Designing a minibinder against a Bifidobacterium pseudolongum acyltransferase

The target was an acyltransferase from Bifidobacterium pseudolongum.

Target sequence: MKSINSFRNLRSRSIVRKIWPNLTASTTVRLPINVRGWKYITVGNDCYFGPGCRIEAWDSYGTESFSPTIMFGARTRVAGNLHIGAINSVVIGEDVLIGRDVFITDHAHGNSSIEQQTIAPNDRPLFSKGAVYVGDKVWICERAIILPGVHIGSGSIIGAGAVVTHDVPAGCVVGGNPARIVKHIVPPEQ

Starting binder sequence: SEFEEEFLEFKRIYEKAAANQEEGIDEPVYEGDLAFFFNAEEFKIFKKRYEDFAKEYEEWLASQ

Predicted starting complex, target first:
Amino acid sequence: MKSINSFRNLRSRSIVRKIWPNLTASTTVRLPINVRGWKYITVGNDCYFGPGCRIEAWDSYGTESFSPTIMFGARTRVAGNLHIGAINSVVIGEDVLIGRDVFITDHAHGNSSIEQQTIAPNDRPLFSKGAVYVGDKVWICERAIILPGVHIGSGSIIGAGAVVTHDVPAGCVVGGNPARIVKHIVPPEQ
Amino acid sequence: SEFEEEFLEFKRIYEKAAANQEEGIDEPVYEGDLAFFFNAEEFKIFKKRYEDFAKEYEEWLASQ
């Protein structure tokens, strides 16, 4: 008889595919999982999602409508507890490694304008200052945060606990809050 | 059986999603370790898949 864990994993993957029809056959999803907007989420071949992921593509909020996109490139692996949300676009490249407890978002509740200070945060309209892009072969370490509008160049390493508020060039190691470049793996040309 | 348990789990998810649609509730459906949100278009697709699974289940019952 198959182990309890093997049985649960097989059954859970079967039911996930019945709900999420465009999930690639070669991708593994571990439970628990929380999904909003599956029709806006594209997953490449051979991906892995560890337990506890929350993947949210918002096509509406209150009276606002959006055309969100979330994309995961082939062979990208998520260790678990990823929270990723889009009202605009979040694109993750191929062969990316995402550590546990990472947060990636292209939006926030409102902005810092003075007129919005009189509105409860939950009642403010969602706002995206820009799409998020993560290049191929990036390593996003455990508990990192990727904020709206950030583009991370291929091959870069986002250090554990880093809060990335600005673009990261390709081939860099960044760390801290706010994140700063701590090493150029590939020396800058200029 | 494993097949019957899978169908009954799927049916519970369907029933919750249908109730949310009828009442206009903008919340995920929760069942065990799953949470899925359905807008109207997504629910239409999901409903068809439930109907197909239910037909498959009835055929399986008849073959027992």

Every structure here was computed, and every verdict on binding came from scoring those modelled interfaces rather than from measurement.

The first design made the swap F46W in the binder's second helix, where F46 rested against the target's I19. Predicted binding was greatly reduced, and the starting binder remained the parent sequence, the one on which further swaps were made. The model could not place the variant reliably, perhaps because the larger tryptophan did not fit beside I19.

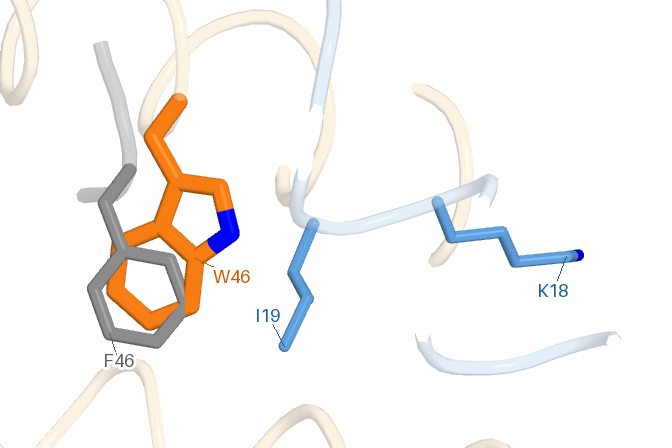
F46W is shown near target K18 and I19, with the old side chain in gray, the new one in orange and target residues in blue. The close-ups each come from a single predicted structure, whose polar contacts are dashed; a bond that most other predictions lack is treated as absent in the text.

The next design combined F10Q in the first helix with D26E in a loop. Binder F10 lay against target I15, K18 and I19, while D26 formed a salt bridge with target R36. By the model, this design was much less likely to bind, and it had no dependable docked position. Glutamate kept the charge whereas glutamine gave up a hydrophobic ring, making F10Q the more natural suspect, though the swaps were not tested separately.

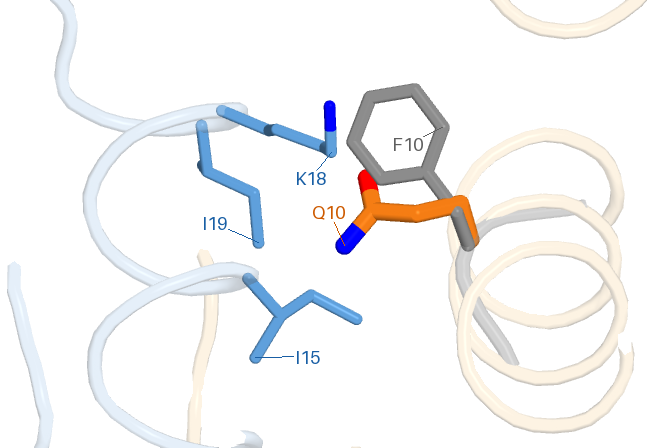
F10Q, overlaid on the parent's pose, is shown with target I15, K18 and I19.

F10A was then paired with E42S. Alongside the loss of the F10 ring, this changed a second-helix glutamate that touched target G37, W38 and K39 and hydrogen-bonded to the W38 backbone. The pair was far inferior by the score, and no trustworthy complex emerged. Both replacements were smaller, so lost contact at either site could have been responsible.

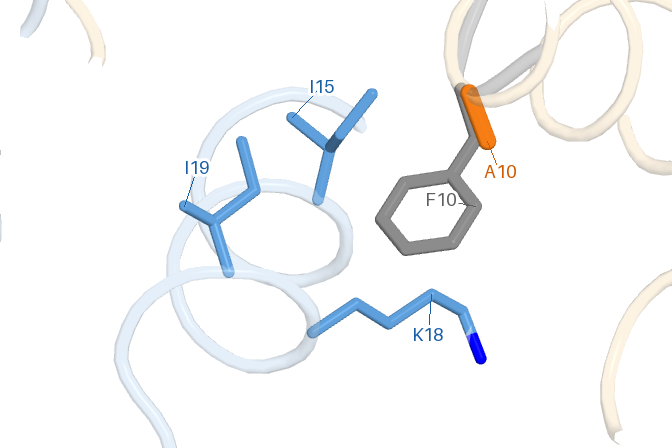
F10A appears on the parent's pose beside target I15, K18 and I19.

Another design joined E6K and R49K. Binder E6, in the first helix, hydrogen-bonded to target S14. R49, in the second, touched target K18 and P21 and hydrogen-bonded to the backbone of R17 and K18. Predicted binding fell sharply, leaving the binder's placement uncertain. A lysine at position 6 might have been repelled by target R11 and K18, but its effect could not be separated from that of R49K.

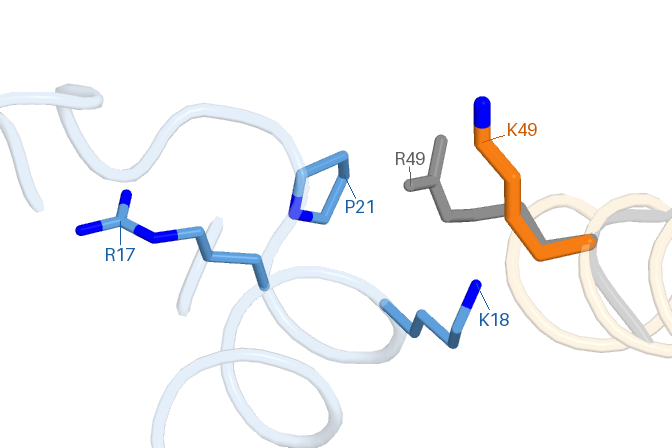
R49K is superimposed on the parent's pose with target R17, K18 and P21.

The swap F36V fell in the binder's second strand, where F36 nestled against target I19, W20 and V35. The model judged the variant much less likely to bind and found no convincing arrangement for it. Valine is hydrophobic and suits strands, but it was probably too short to reach across this patch.

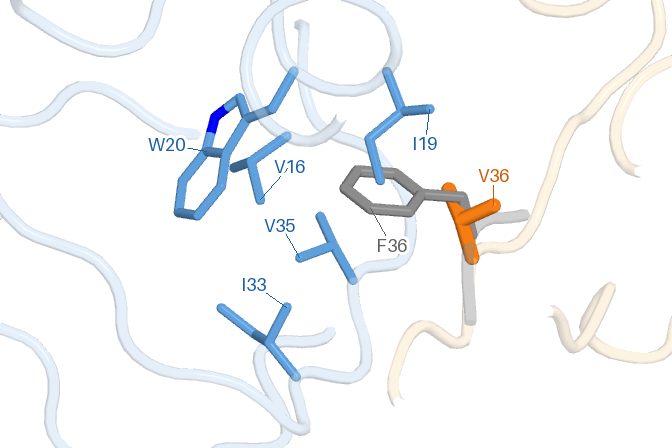
F36V is shown among target V16, I19, W20, I33 and V35.

E9Q and L34I came together in the following design. In the first helix, binder E9 formed a salt bridge with target R11 and touched I15; in the second strand, L34 contacted target I15 and L31. Predicted binding improved, and the design became the parent sequence. Q9 hydrogen-bonded to R11 and still touched I15, while I34 kept the leucine's partners and added target S12 and V16. Elsewhere, binder E2 gained a salt bridge with R11, E6 reached R11 and I15, and I13 lost touch with I15. The branched isoleucine may have suited the strand and filled the surface better, but neither swap could take the credit alone.

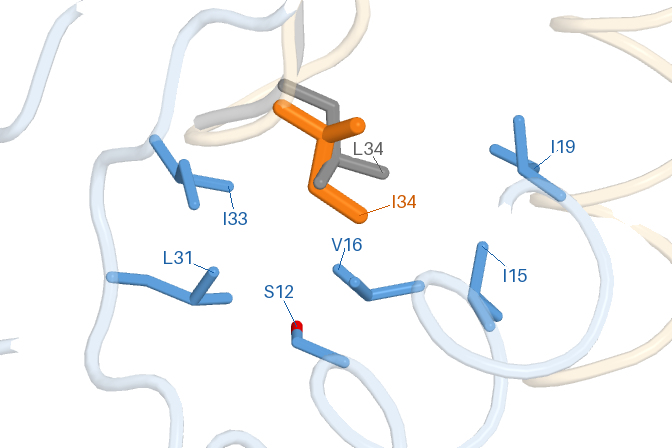
L34I is shown with target S12, I15, V16, I19, L31 and I33.

On this parent, F36Y added a hydroxyl to the binder ring that now contacted target V16, I19, W20 and V35. The design was far inferior by the score, with no reliable binding geometry. This largely nonpolar site plausibly offered the hydroxyl neither room nor a hydrogen-bonding partner.

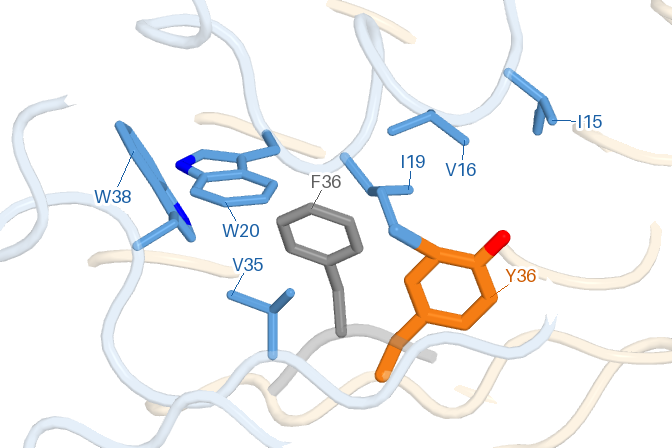
F36Y appears beside target I15, V16, I19, W20, V35 and W38.

E42I replaced the binder glutamate that hydrogen-bonded to the backbone of target W38 and lay against W38 and K39. Predicted binding dropped steeply, and the model could not settle on a complex. An isoleucine side chain cannot hydrogen-bond or complement the charge of K39, which probably accounted for the loss.

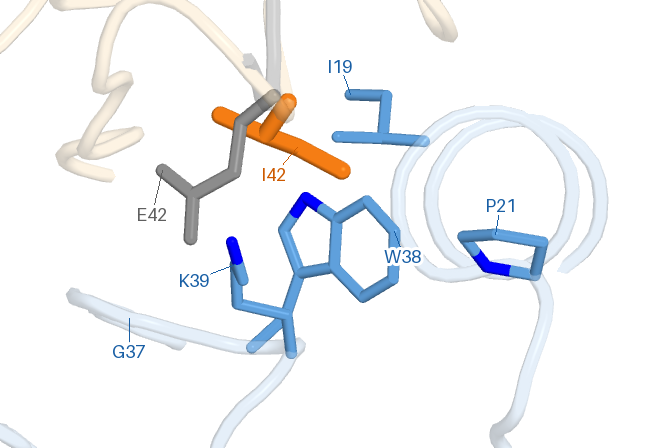
E42I, laid onto the parent's pose, is shown with target I19, P21, G37, W38 and K39.

D33N altered the binder loop just before the second strand. D33 touched target L31 and P32 and made a backbone-to-backbone hydrogen bond with I33. The variant was less likely to bind, by the model, and was not kept. N33 preserved all of these interactions, so the contacts did not explain the decline. The negative charge may have been useful near a target surface rich in basic residues.

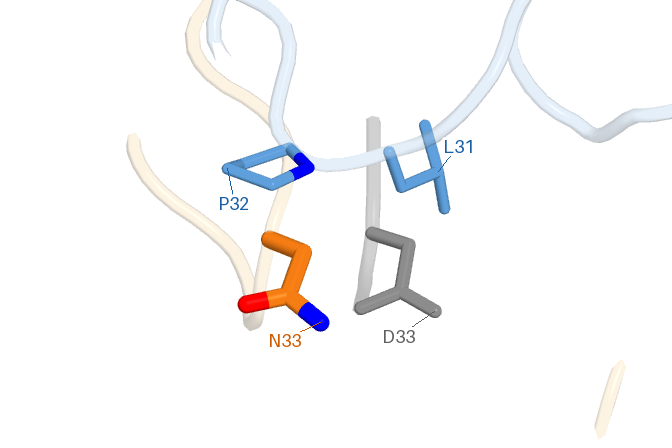
D33N is shown next to target L31 and P32.

The next design carried F38I and R49F. Binder F38, in the loop after the second strand, leaned on target I19, while R49 touched target K18 and P21 and hydrogen-bonded to the K18 backbone. By the score the result was far inferior, and its docking was unresolved. One swap removed an aromatic ring and the other a hydrogen-bond donor; either could have mattered.

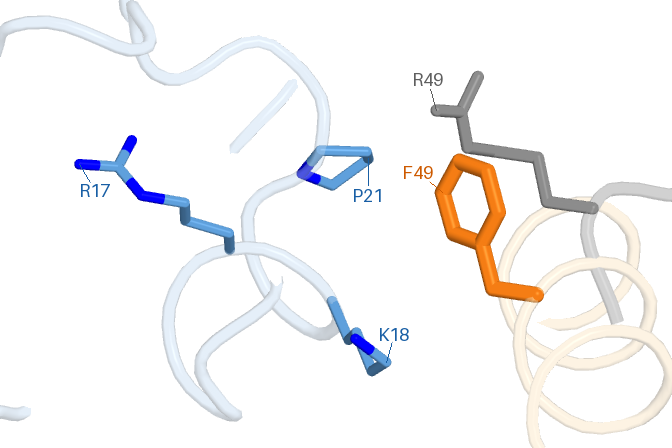
R49F is shown beside target R17, K18 and P21.

F37H changed a residue of the binder's second strand that lay against target R36 and shared a backbone hydrogen bond with V35. This design was more likely to bind, by the model, and became the parent sequence, retaining E9Q and L34I. H37 kept both interactions and added a hydrogen bond to R36, while binder E42 gained one to the backbone of target K39. Histidine probably suited the site by offering the arginine a polar partner while remaining a flat ring.

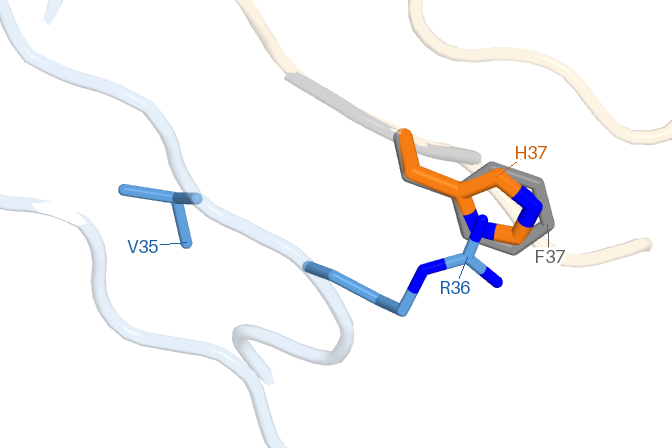
F37H is shown with target V35 and R36.

F38H made the same substitution one position along, where the binder's phenylalanine contacted target I19. Predicted binding was greatly reduced. H38 only grazed target I19 and W38. Neighboring positions evidently faced different chemistry: a polar ring could pair with arginine but was probably a poor cover for isoleucine. The result also suggested that F38I might have contributed to the earlier decline.

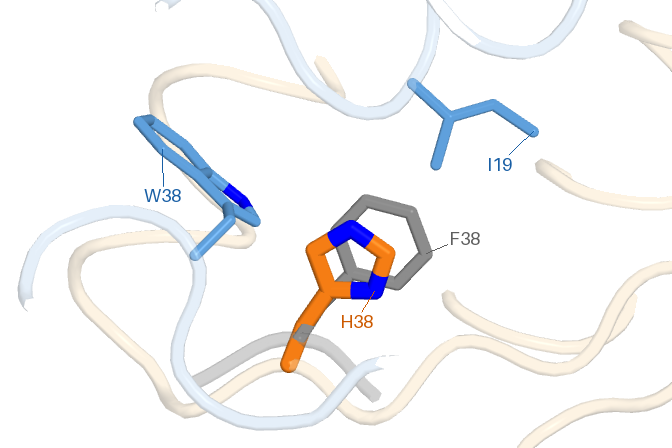
F38H is shown near target I19 and W38.

R49N shortened the binder side chain that touched target K18 and P21 and hydrogen-bonded to the backbone of R17 and K18. Predicted binding was essentially unchanged, and the parent sequence stayed. N49 retained only the hydrogen bond to the K18 backbone. Arginine's length and charge therefore seemed dispensable, which cast more suspicion on E6K in the earlier pair without clearing lysine or phenylalanine at position 49.

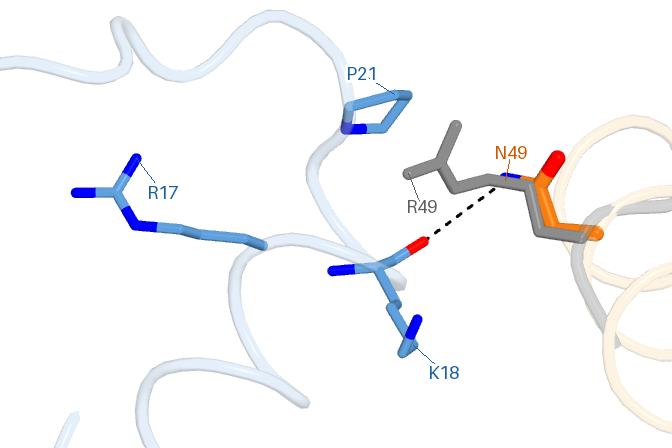
R49N appears with target R17, K18 and P21.

E2Y lay near the start of the binder's first helix, where E2 touched target F7. The design was about level with its parent by the score and was not carried forward. Y2 contacted target F7 and R11 and hydrogen-bonded to the backbone of L10 and R11. These added contacts brought no predicted gain, perhaps because they lay at the rim of the interface.

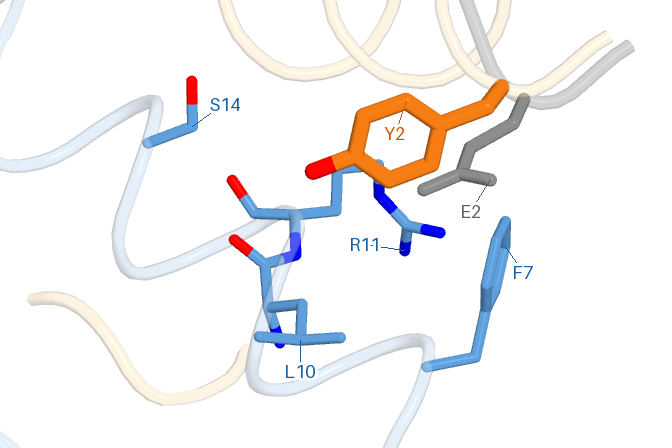
E2Y is shown with target F7, L10, R11 and S14.

E42R reversed the charge of the binder residue that touched target G37, W38 and K39 and hydrogen-bonded to the backbone of the latter two. By the model, binding became much less likely, and no credible docking was found. Arginine would have brought positive charge near K39 and could not accept hydrogen bonds as glutamate did. Together with E42I, this pointed to a preference for an acidic acceptor.

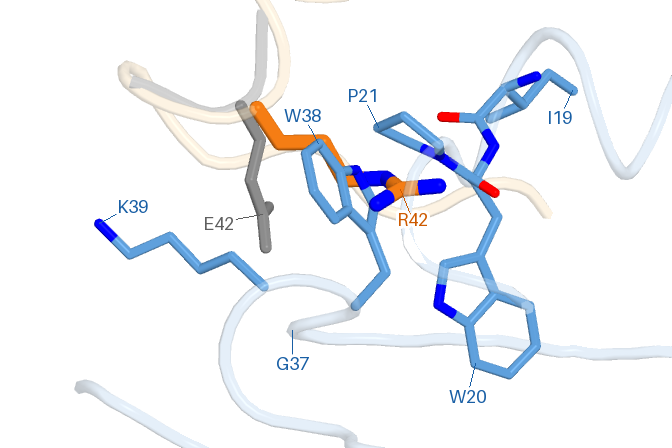
E42R is overlaid on the parent's pose beside target I19, W20, P21, G37, W38 and K39.

F36Y was tried again, now on the parent containing H37, in which binder F36 contacted target I19, W20 and V35. It was inferior by the score, though less severely than before, and was dropped. The binder shifted, leaving Y36 touching only I19. Its first helix moved toward target K18, which met binder E6, Q9 and I13, while E5 lost a salt bridge with R11 and E6 lost its contacts with R11 and S14. Again the hydroxyl seemed hard to accommodate in the hydrophobic patch.

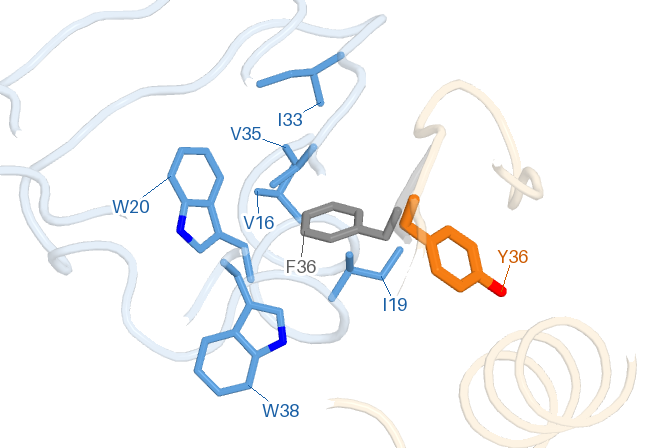
F36Y is shown amid target V16, I19, W20, I33, V35 and W38.

F46L exchanged the second-helix ring that rested against target I19 for an aliphatic side chain. Predicted binding improved, and the swap was kept. L46 still touched I19, while binder E2 lost contact with target F7 and E6 with R11 and I15. The contacts did not explain the gain, but alongside F46W it suggested a tight space that favored a smaller hydrophobic residue.

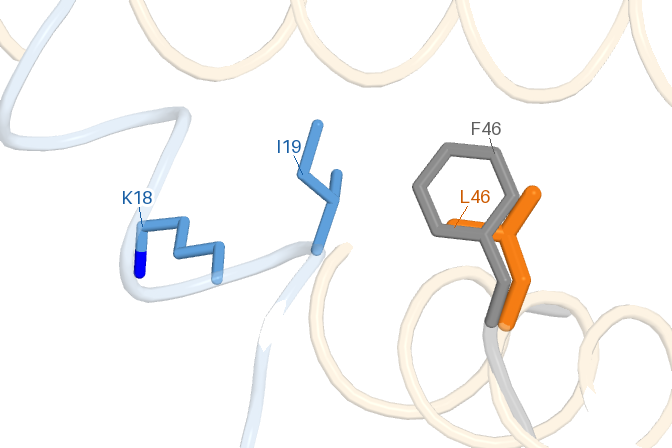
F46L is shown beside target K18 and I19.

This was the best design overall. It carried E9Q, L34I, F37H and F46L, had a confidently modelled interface, and was far superior to the starting binder by the score.

Final binder sequence: SEFEEEFLQFKRIYEKAAANQEEGIDEPVYEGDIAFHFNAEEFKILKKRYEDFAKEYEEWLASQ

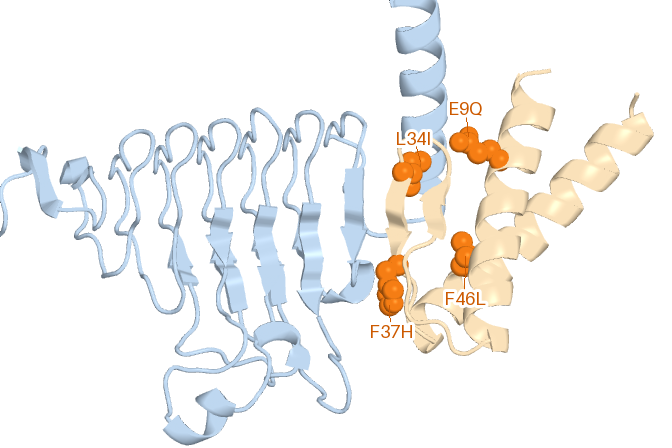
The whole final complex is shown with the target in pale blue, the binder in pale orange and side chains changed from the start as orange spheres.

The predictions favored a binder that covered the hydrophobic patch around target I15, I19 and W20 and paired its backbone with target I33 and V35 through binder residues 33, 35 and 37. Over that patch they favored phenylalanine at binder positions 36 and 38 and leucine at 46. F10 and I34 also made hydrophobic contacts there, although they were only ever changed alongside other residues.

Around this core, the predictions favored polar partners for the basic target surface: histidine at binder position 37 for R36, glutamate at 42 for K39 and the nearby backbone, and aspartate at 33. Q9 and the acidic E6 and D26 were retained but never tested alone, while position 2 tolerated tyrosine and position 49 asparagine. The changes to avoid, by the model, were valine or tyrosine at 36, histidine at 38, tryptophan at 46, isoleucine or arginine at 42, and asparagine at 33.